# Mutations at the interface of an antibody Fv with a Paenibacillus DUF2653 protein

An isoleucine on one strand of the target, a DUF2653 domain-containing protein from Paenibacillus, marked where the heavy and light chains of the starting antibody Fv converged. All structures and binding effects described here were computed, and none was measured.

Target sequence: MRLSEQEIINAICMHLAERKQLQPTQIEVEMMWDEDYGFSAEVHSEGRSYIIIASTIKEAIARYMLTQHNVEVISEQIHLQLNEEIVADIIYN

Starting design: VH: EVKLVESGGDLVKPGGSLKLSCAASGFTISNYWMSWVRQTPDKRLEWVATIFPGSGDTYYPDSVKGRFTISRDNAKNTLYLQIDSLKSEDTAIYFCARSDDDEGMDYWGQGTSVTVSS VL: DIVMTQSPATLSVTPGDRVSLSCRASQTILSNFHWYQQKSHESPRLLIKFVSELQSGIPSRFSGSGSGSDFTLSINSVEPEDVGVYYCQNTLYARYTFGGGTKLEIK

Co-folded model of the target and the binder:
Amino acid sequence: MRLSEQEIINAICMHLAERKQLQPTQIEVEMMWDEDYGFSAEVHSEGRSYIIIASTIKEAIARYMLTQHNVEVISEQIHLQLNEEIVADIIYN
Amino acid sequence: EVKLVESGGDLVKPGGSLKLSCAASGFTISNYWMSWVRQTPDKRLEWVATIFPGSGDTYYPDSVKGRFTISRDNAKNTLYLQIDSLKSEDTAIYFCARSDDDEGMDYWGQGTSVTVSS
Amino acid sequence: DIVMTQSPATLSVTPGDRVSLSCRASQTILSNFHWYQQKSHESPRLLIKFVSELQSGIPSRFSGSGSGSDFTLSINSVEPEDVGVYYCQNTLYARYTFGGGTKLEIK
Repeated sequence: MRLSEQEIINAICMHLAERKQLQPTQIEVEMMWDEDYGFSAEVHSEGRSYIIIASTIKEAIARYMLTQHNVEVISEQIHLQLNEEIVADIIYN
Repeated sequence: EVKLVESGGDLVKPGGSLKLSCAASGFTISNYWMSWVRQTPDKRLEWVATIFPGSGDTYYPDSVKGRFTISRDNAKNTLYLQIDSLKSEDTAIYFCARSDDDEGMDYWGQGTSVTVSS
Repeated sequence: DIVMTQSPATLSVTPGDRVSLSCRASQTILSNFHWYQQKSHESPRLLIKFVSELQSGIPSRFSGSGSGSDFTLSINSVEPEDVGVYYCQNTLYARYTFGGGTKLEIK
């Protein structure tokens, strides 16, 4: 199963909105990749910008998979990939 | 009430090993970012390990990577730090700390003292 | 590693003074930045998260400001209970670094 970049962004917005008691539309997210830091996202919310790391992104994806697809996944099953866009592959080994 | 209690600090010789414990109550440790931070004799704070919620991915600074291992026992709600190949610069008070994601470390234990002396 | 440089190292004040403590990061860290207070014989206490968000239970005389690489903790009117060491913290990419601390003391 593969999540598009927009689906990953939606997962992050839903995760952070629930945690901060905001609406998902109040949160803006830009996905990023860097050779030194790997996958991350810049979040703009409540007038500030900050970086979240791959572990937070995967936590958001895991919650999204449970709530939207009724599938339990663990971090080791979630693989962020840099293609034409950033995607997440859910892989069963 | 959220509470963190460290234990296991001791006087040890260089090259030895030590395992620190942090008993947590009032919350489930696997739902939070859990970290170890040490305070050296000169009062500087140095982060040494983090274990993330859920899967338990771990992060370390280069200065301790390969010697320090953070772990947790979810059934006991307890965080651990294994310190191997102890060096004199590992002498510090070791705190465990909780973070709700990227929100800063909102709860700290009282610390446990480690002294490495020949 | 991102180096956090705090100044001054020691600040001696009279109760009621308005004070500012400086922290500079060696590179831009956005808002991944927090302030802590440590009183004598105590553990650090989170004061301010994300540069300017006052932690619950912290007196409103404390405030934080700054952006990018330059950050300031302000105490509007210092009280005797504010004696202690103040640490800034970078959390960018979950690779935490602390400043060396500013000791606040009463004359």

Heavy- and light-chain residues carry the prefixes H: and L:, and target residues carry none. Numbering is sequential along each chain shown. The isoleucine, I53, ended a stretch of strand beginning at R48, with Y37, S40 and E42 on nearby strands and R19, K20, S55 and T56 in helices. Each variant was made from the running best, initially the starting design, and compared with it.

## CDR-L3 and CDR-L1 against the strands

L:Y93M replaced a CDR-L3 tyrosine that lay against Y37, S40, I51 and I53. The mutation was judged likely to be detrimental to binding relative to the running best, and was not kept. Methionine reached the same residues, so the contacts alone did not explain the decline. A flexible chain may cover this largely hydrophobic patch less well than a flat, rigid ring.

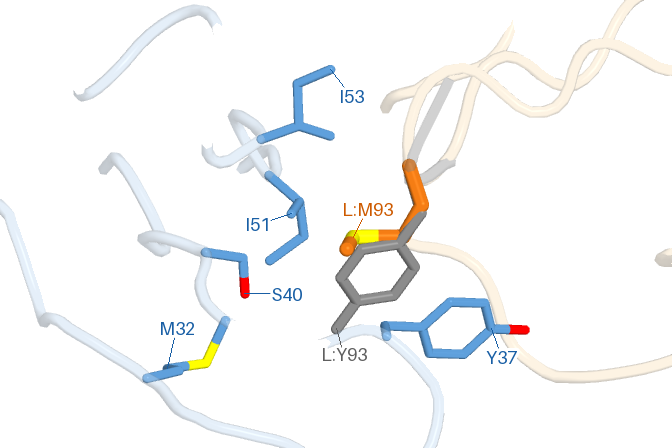
L:Y93M near Y37, S40, I51 and I53, with the old side chain in gray, the new one in orange and target residues in blue. Each close-up shows one of several predicted models, with close polar atoms joined by dashes; the text follows the consensus of the predictions, so the two can differ.

L:Y93D put a short, acidic side chain in place of the same ring. The prediction was a binder much less potent at binding than the running best. Aspartate only grazed I53, and the pose shifted: new heavy-chain contacts formed with R19 and E59, while the backbone hydrogen bond between L:S31 and S49 broke, and H:F52 and L:R95 left I53 and Y37, respectively. A charge was probably ill suited to so nonpolar a surface.

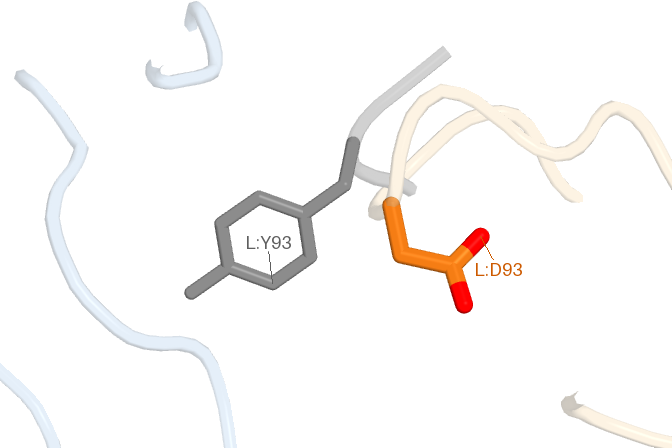
L:Y93D, with the old binder superposed on the new pose and no target residue near enough to be drawn.

L:Y93L exchanged the tyrosine spanning Y37, S40, I51 and I53 for a branched aliphatic residue. It was flagged as a probably looser binder than the running best. Leucine held on to Y37 and I51 but missed S40 and I53, suggesting that hydrophobicity was not enough without the ring's reach.

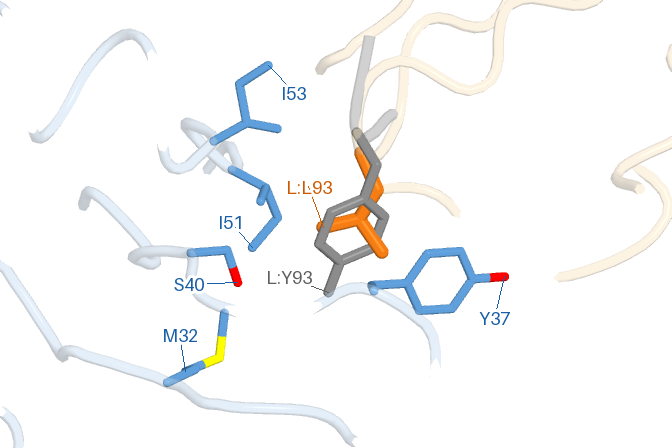
L:Y93L with M32, Y37, S40, I51 and I53.

L:R95T shortened a CDR-L3 arginine that rested on Y37. For this variant, the predicted affinity declined. Threonine made no stable contact with the target. Arginine can lay its long chain and flat guanidinium group along an aromatic ring, and threonine was presumably too short to do likewise.

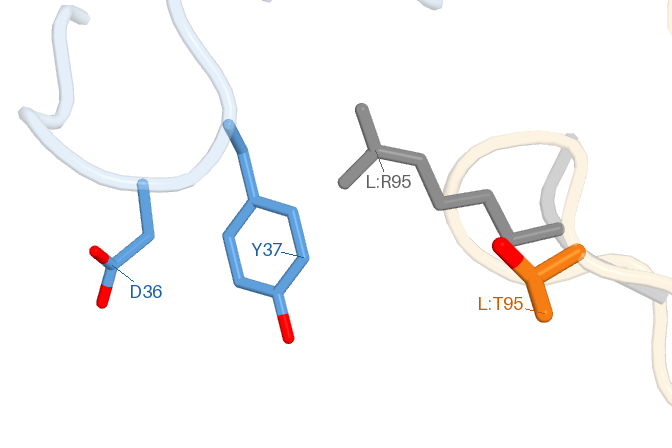
L:R95T beside D36 and Y37.

L:L30I changed the branching of a CDR-L1 leucine that touched E42, Y50 and I51. Taken alone, this variant was expected to bind less tightly than the running best, which was still the starting design. Isoleucine contacted S49 and I51 but not E42 or Y50. Branching closer to the backbone may have limited its reach across the strands.

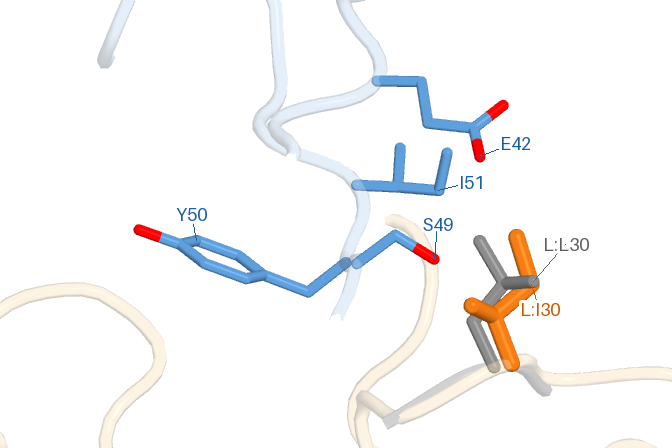
L:L30I with E42, S49, Y50 and I51.

L:A94W introduced a large ring where a CDR-L3 alanine touched I53. In the model, it appeared to leave the binder far worse at binding the target. Tryptophan also touched I53 and found no further partner. The contacts did not account for so large a drop, although crowding where the two chains met was a plausible cause.

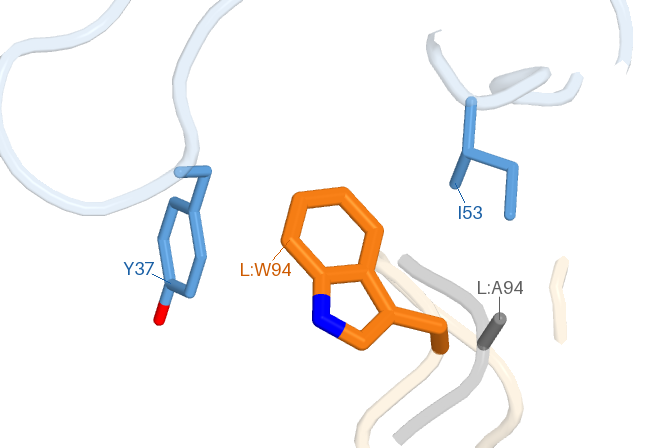
L:A94W next to Y37 and I53.

L:Y93I placed a β-branched residue at the position that covered Y37, S40, I51 and I53. It was predicted to be strongly detrimental to binding relative to the running best. Only the contact with Y37 survived. Isoleucine carries its bulk near the backbone and probably could not extend to I51 and I53.

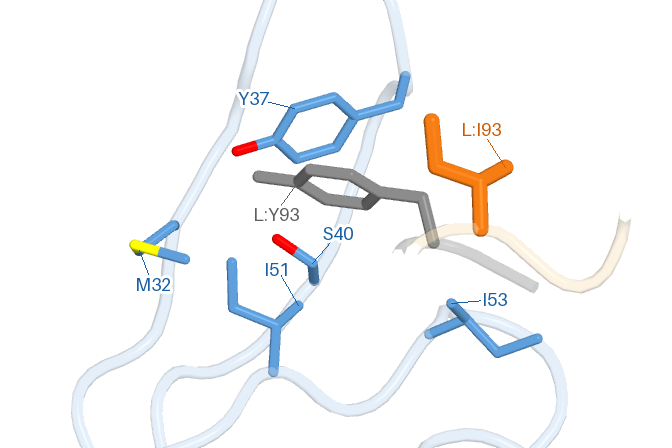
L:Y93I with M32, Y37, S40, I51 and I53.

## CDR-H2 and CDR-H1 around I53, S55 and R19

H:F52L removed a CDR-H2 ring that lay against I53 and S55. The computation rendered the binder about as potent as the running best, and the mutation was not adopted. Leucine only brushed both residues, while H:Y59 gained a hydrogen bond to S55. That bond may have offset the looser packing, or the ring may have contributed little.

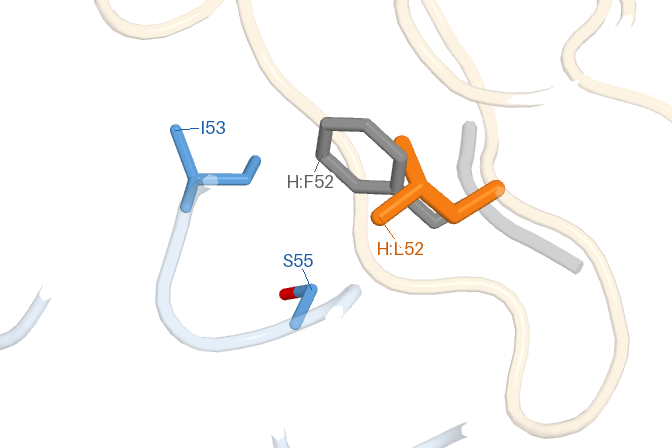
H:F52L beside I53 and S55.

H:W33T replaced a CDR-H1 tryptophan that touched I53 with a small polar residue. The variant was flagged as probably tighter than the running best, and took its place. Threonine itself had no lasting target contact. However, H:D57 now packed against S55, H:Y59 hydrogen-bonded to S55, and H:D101 hydrogen-bonded to H15 of the target. The light chain gave up contacts of L:Y93 with S40, L:A94 with I53 and L:R95 with Y37. Removing the bulky indole may have let the heavy-chain loops settle more favorably against the target.

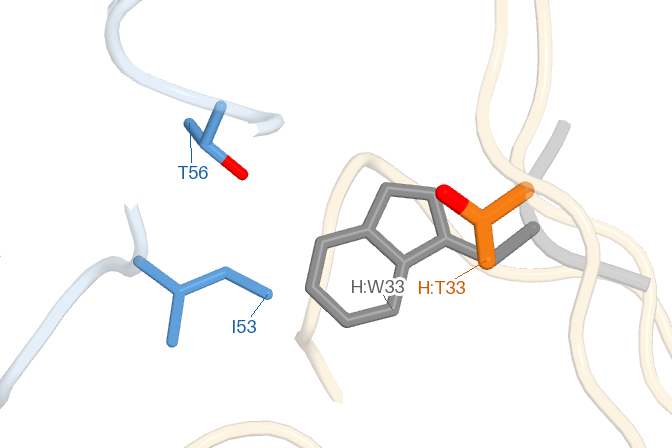
H:W33T near I53 and T56.

H:D57L, made on the H:W33T background, replaced a CDR-H2 aspartate that packed against S55 and hydrogen-bonded to it. For this variant, the computed affinity declined sharply. Leucine made no persistent contact, H:Y59 lost its bond to S55, and H:S55 lost both packing and a hydrogen bond with S75, although L:R95 returned to Y37. The carboxylate probably anchored a small polar network that a hydrocarbon of similar size could not support.

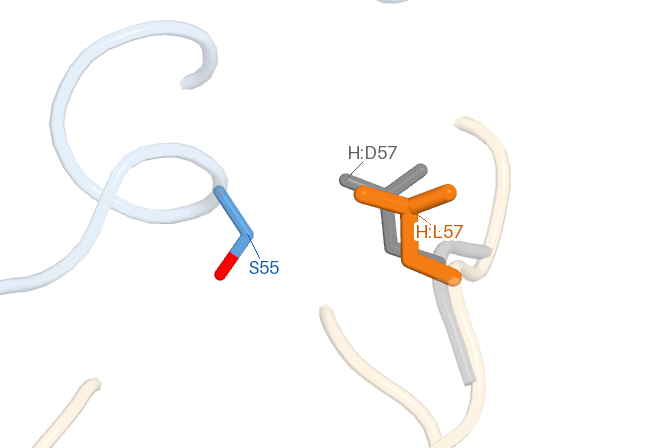
H:D57L beside target residue S55.

H:Y32F removed the hydroxyl from a CDR-H1 tyrosine that only skimmed R19. Taken alone, the variant was expected to bind about as tightly as the running best, and it was set aside. Phenylalanine had no consistent target contact, in keeping with a peripheral position where the hydroxyl mattered little.

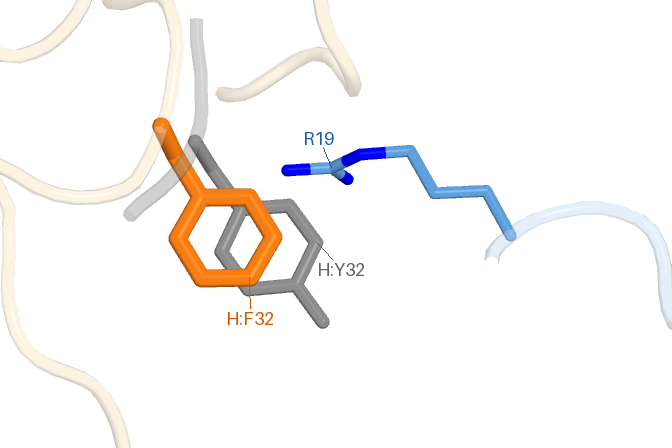
H:Y32F near R19.

H:N31D added a negative charge at a neighboring CDR-H1 position, also in marginal contact with R19. In the model, it left the binder no better or worse at binding, and it was not retained. The new residue hydrogen-bonded to R19 through its backbone, but no salt bridge appeared, which may explain why the complementary charge brought no gain.

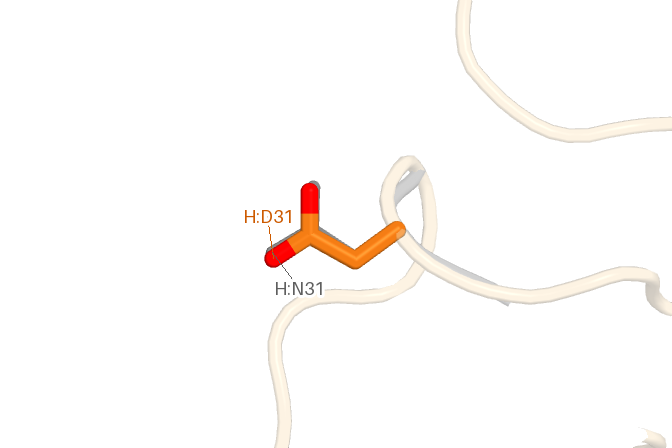
H:N31D, with no target residue close enough to be drawn.

## The light chain along S49 to I53

L:N32Q lengthened a CDR-L1 asparagine that packed against Y50 and hydrogen-bonded to the backbone of I51. It was judged likely to be neutral for binding and was not carried forward. Glutamine preserved both interactions, probably because it offered the same amide group. Elsewhere, L:S31 gained a backbone hydrogen bond to S49 and L:E53 packed against R48, but L:K49 came close to the like-charged R48, and heavy-chain contacts with S75 and H15 were lost. These shifts may have roughly cancelled.

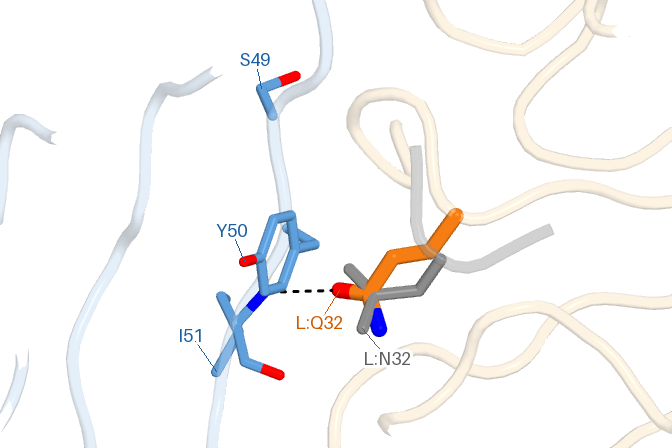
L:N32Q with S49, Y50 and I51.

L:Y93S truncated the CDR-L3 tyrosine, which in the running best covered Y37, I51 and I53. The prediction was a far less potent binder. Serine touched only Y37. H:D101 gained packing with R19, but L:L30 left Y50, and hydrogen bonds from H:S55 to S75 and from H:D102 to the I53 backbone disappeared. As with the other substitutions here, losing the broad ring seemed costly, and a small hydroxyl-bearing residue could not stand in for it.

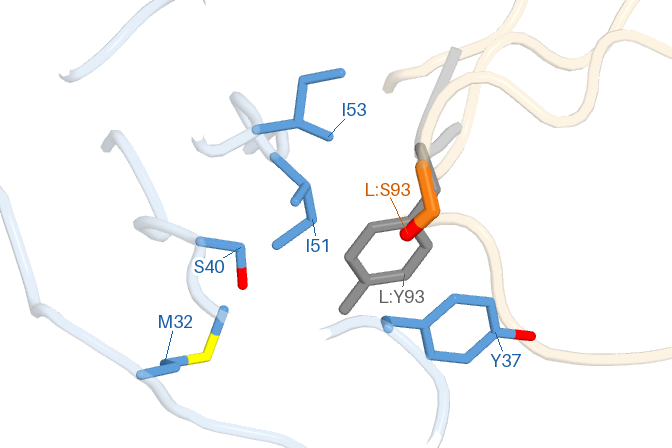
L:Y93S with M32, Y37, S40, I51 and I53.

L:L30W enlarged the CDR-L1 leucine, which by then touched E42, S49, Y50 and I51. This variant was flagged as a probably tighter binder and became the running best, carrying H:W33T with it. Tryptophan lay against E42, S49 and I51 and no longer touched Y50. Since it added no partner, the gain may have come from a broad indole covering the strand surface more fully. Like leucine, and unlike isoleucine, it reached E42.

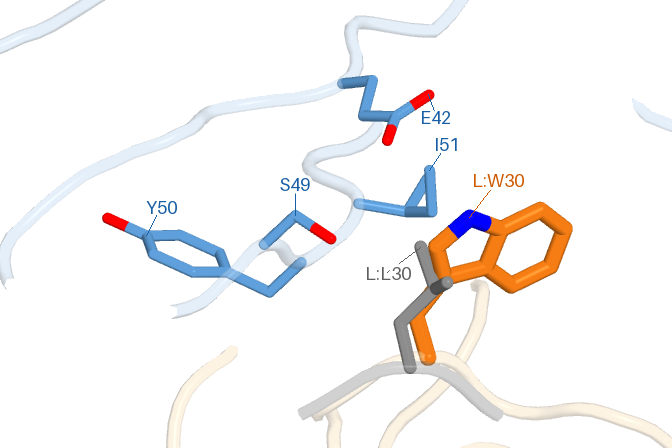
L:L30W with E42, S49, Y50 and I51.

## CDR-H3 and CDR-H2 beside I52 and I53

H:D102P replaced a CDR-H3 aspartate that touched I52 and hydrogen-bonded to T56 and the backbone of I53. The predicted affinity improved, and the mutation joined H:W33T and L:L30W in the running best. Proline packed against Y50 and I52 and formed neither hydrogen bond. H:N31 also lost a backbone bond to R19, H:D100 its packing with R19, and H:D101 its bond to H15. A nonpolar ring probably suited Y50 and I52 better than a carboxylate, which is costly to strip of water, and it may also have stiffened the loop.

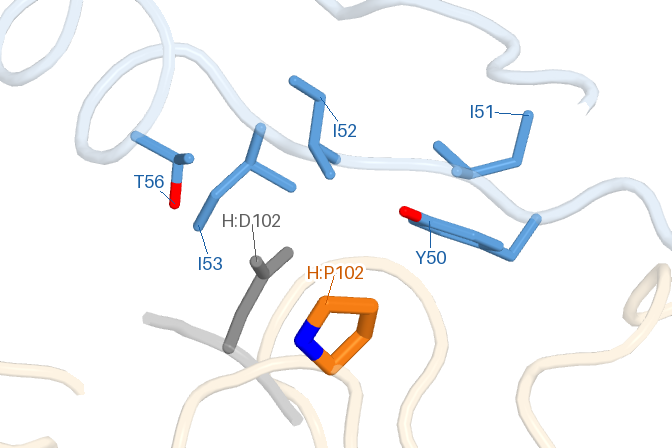
H:D102P with Y50, I51, I52, I53 and T56.

H:F52M substituted a flexible side chain for the CDR-H2 ring on I53 and S55. Taken alone, the variant was expected to bind about as tightly as the running best, which remained unchanged. Methionine kept both contacts, while H:Y59 lost its hydrogen bond to S55. Together with the leucine result, this suggested that the position did not require an aromatic residue.

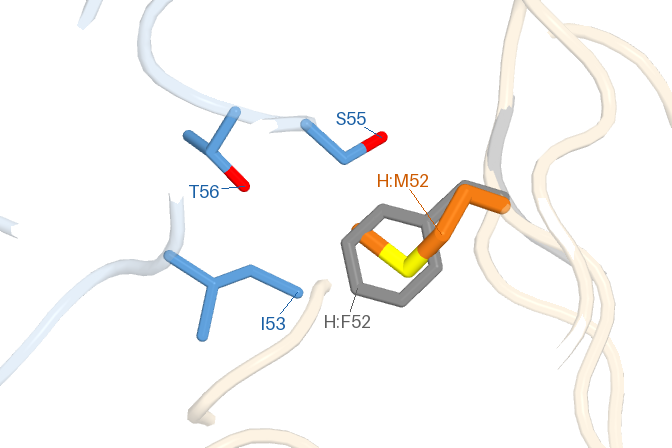
H:F52M near I53, S55 and T56.

## The interface as a whole

The best design overall combined H:W33T, L:L30W and H:D102P. It was predicted to bind far better than the starting design, and its interface was modelled with confidence.

Final design: VH: EVKLVESGGDLVKPGGSLKLSCAASGFTISNYTMSWVRQTPDKRLEWVATIFPGSGDTYYPDSVKGRFTISRDNAKNTLYLQIDSLKSEDTAIYFCARSDDPEGMDYWGQGTSVTVSS VL: DIVMTQSPATLSVTPGDRVSLSCRASQTIWSNFHWYQQKSHESPRLLIKFVSELQSGIPSRFSGSGSGSDFTLSINSVEPEDVGVYYCQNTLYARYTFGGGTKLEIK

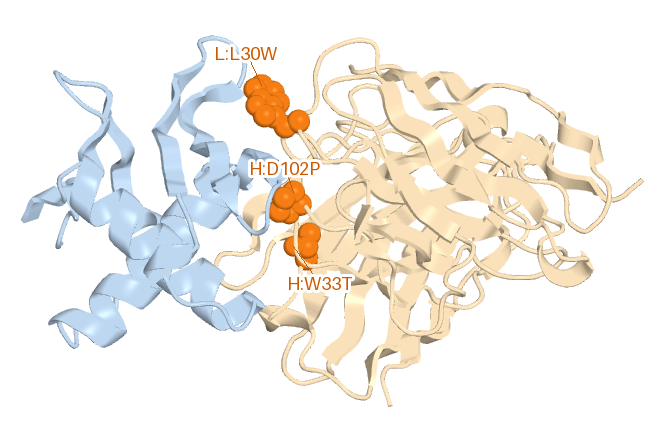
The whole final complex, with the target in pale blue, the binder in pale orange and side chains that differ from the start as orange spheres.

The predictions favored broad nonpolar coverage of the target's strands: tyrosine at L:93 across Y37, I51 and I53, tryptophan at L:30 over E42, S49 and I51, and proline at H:102 against Y50 and I52. Among polar contacts, they favored aspartate at H:57 facing S55, while either amide at L:32 could bond to the I51 backbone. The hydrogen bonds of L:S31 with S49 and the salt bridges of H:D100 with R19, H:E103 with K20 and L:E53 with R48 completed the modelled site, but those binder residues were never mutated. H:31, H:32 and H:52 tolerated the conservative changes tried.

Near I53, the predictions preferred small residues to tryptophan at both H:33 and L:94. They also argued against nonaromatic residues at L:93, especially short, charged or β-branched ones, against isoleucine at L:30, against a hydrophobic replacement for H:D57 and, at least in the starting design, against shortening L:R95.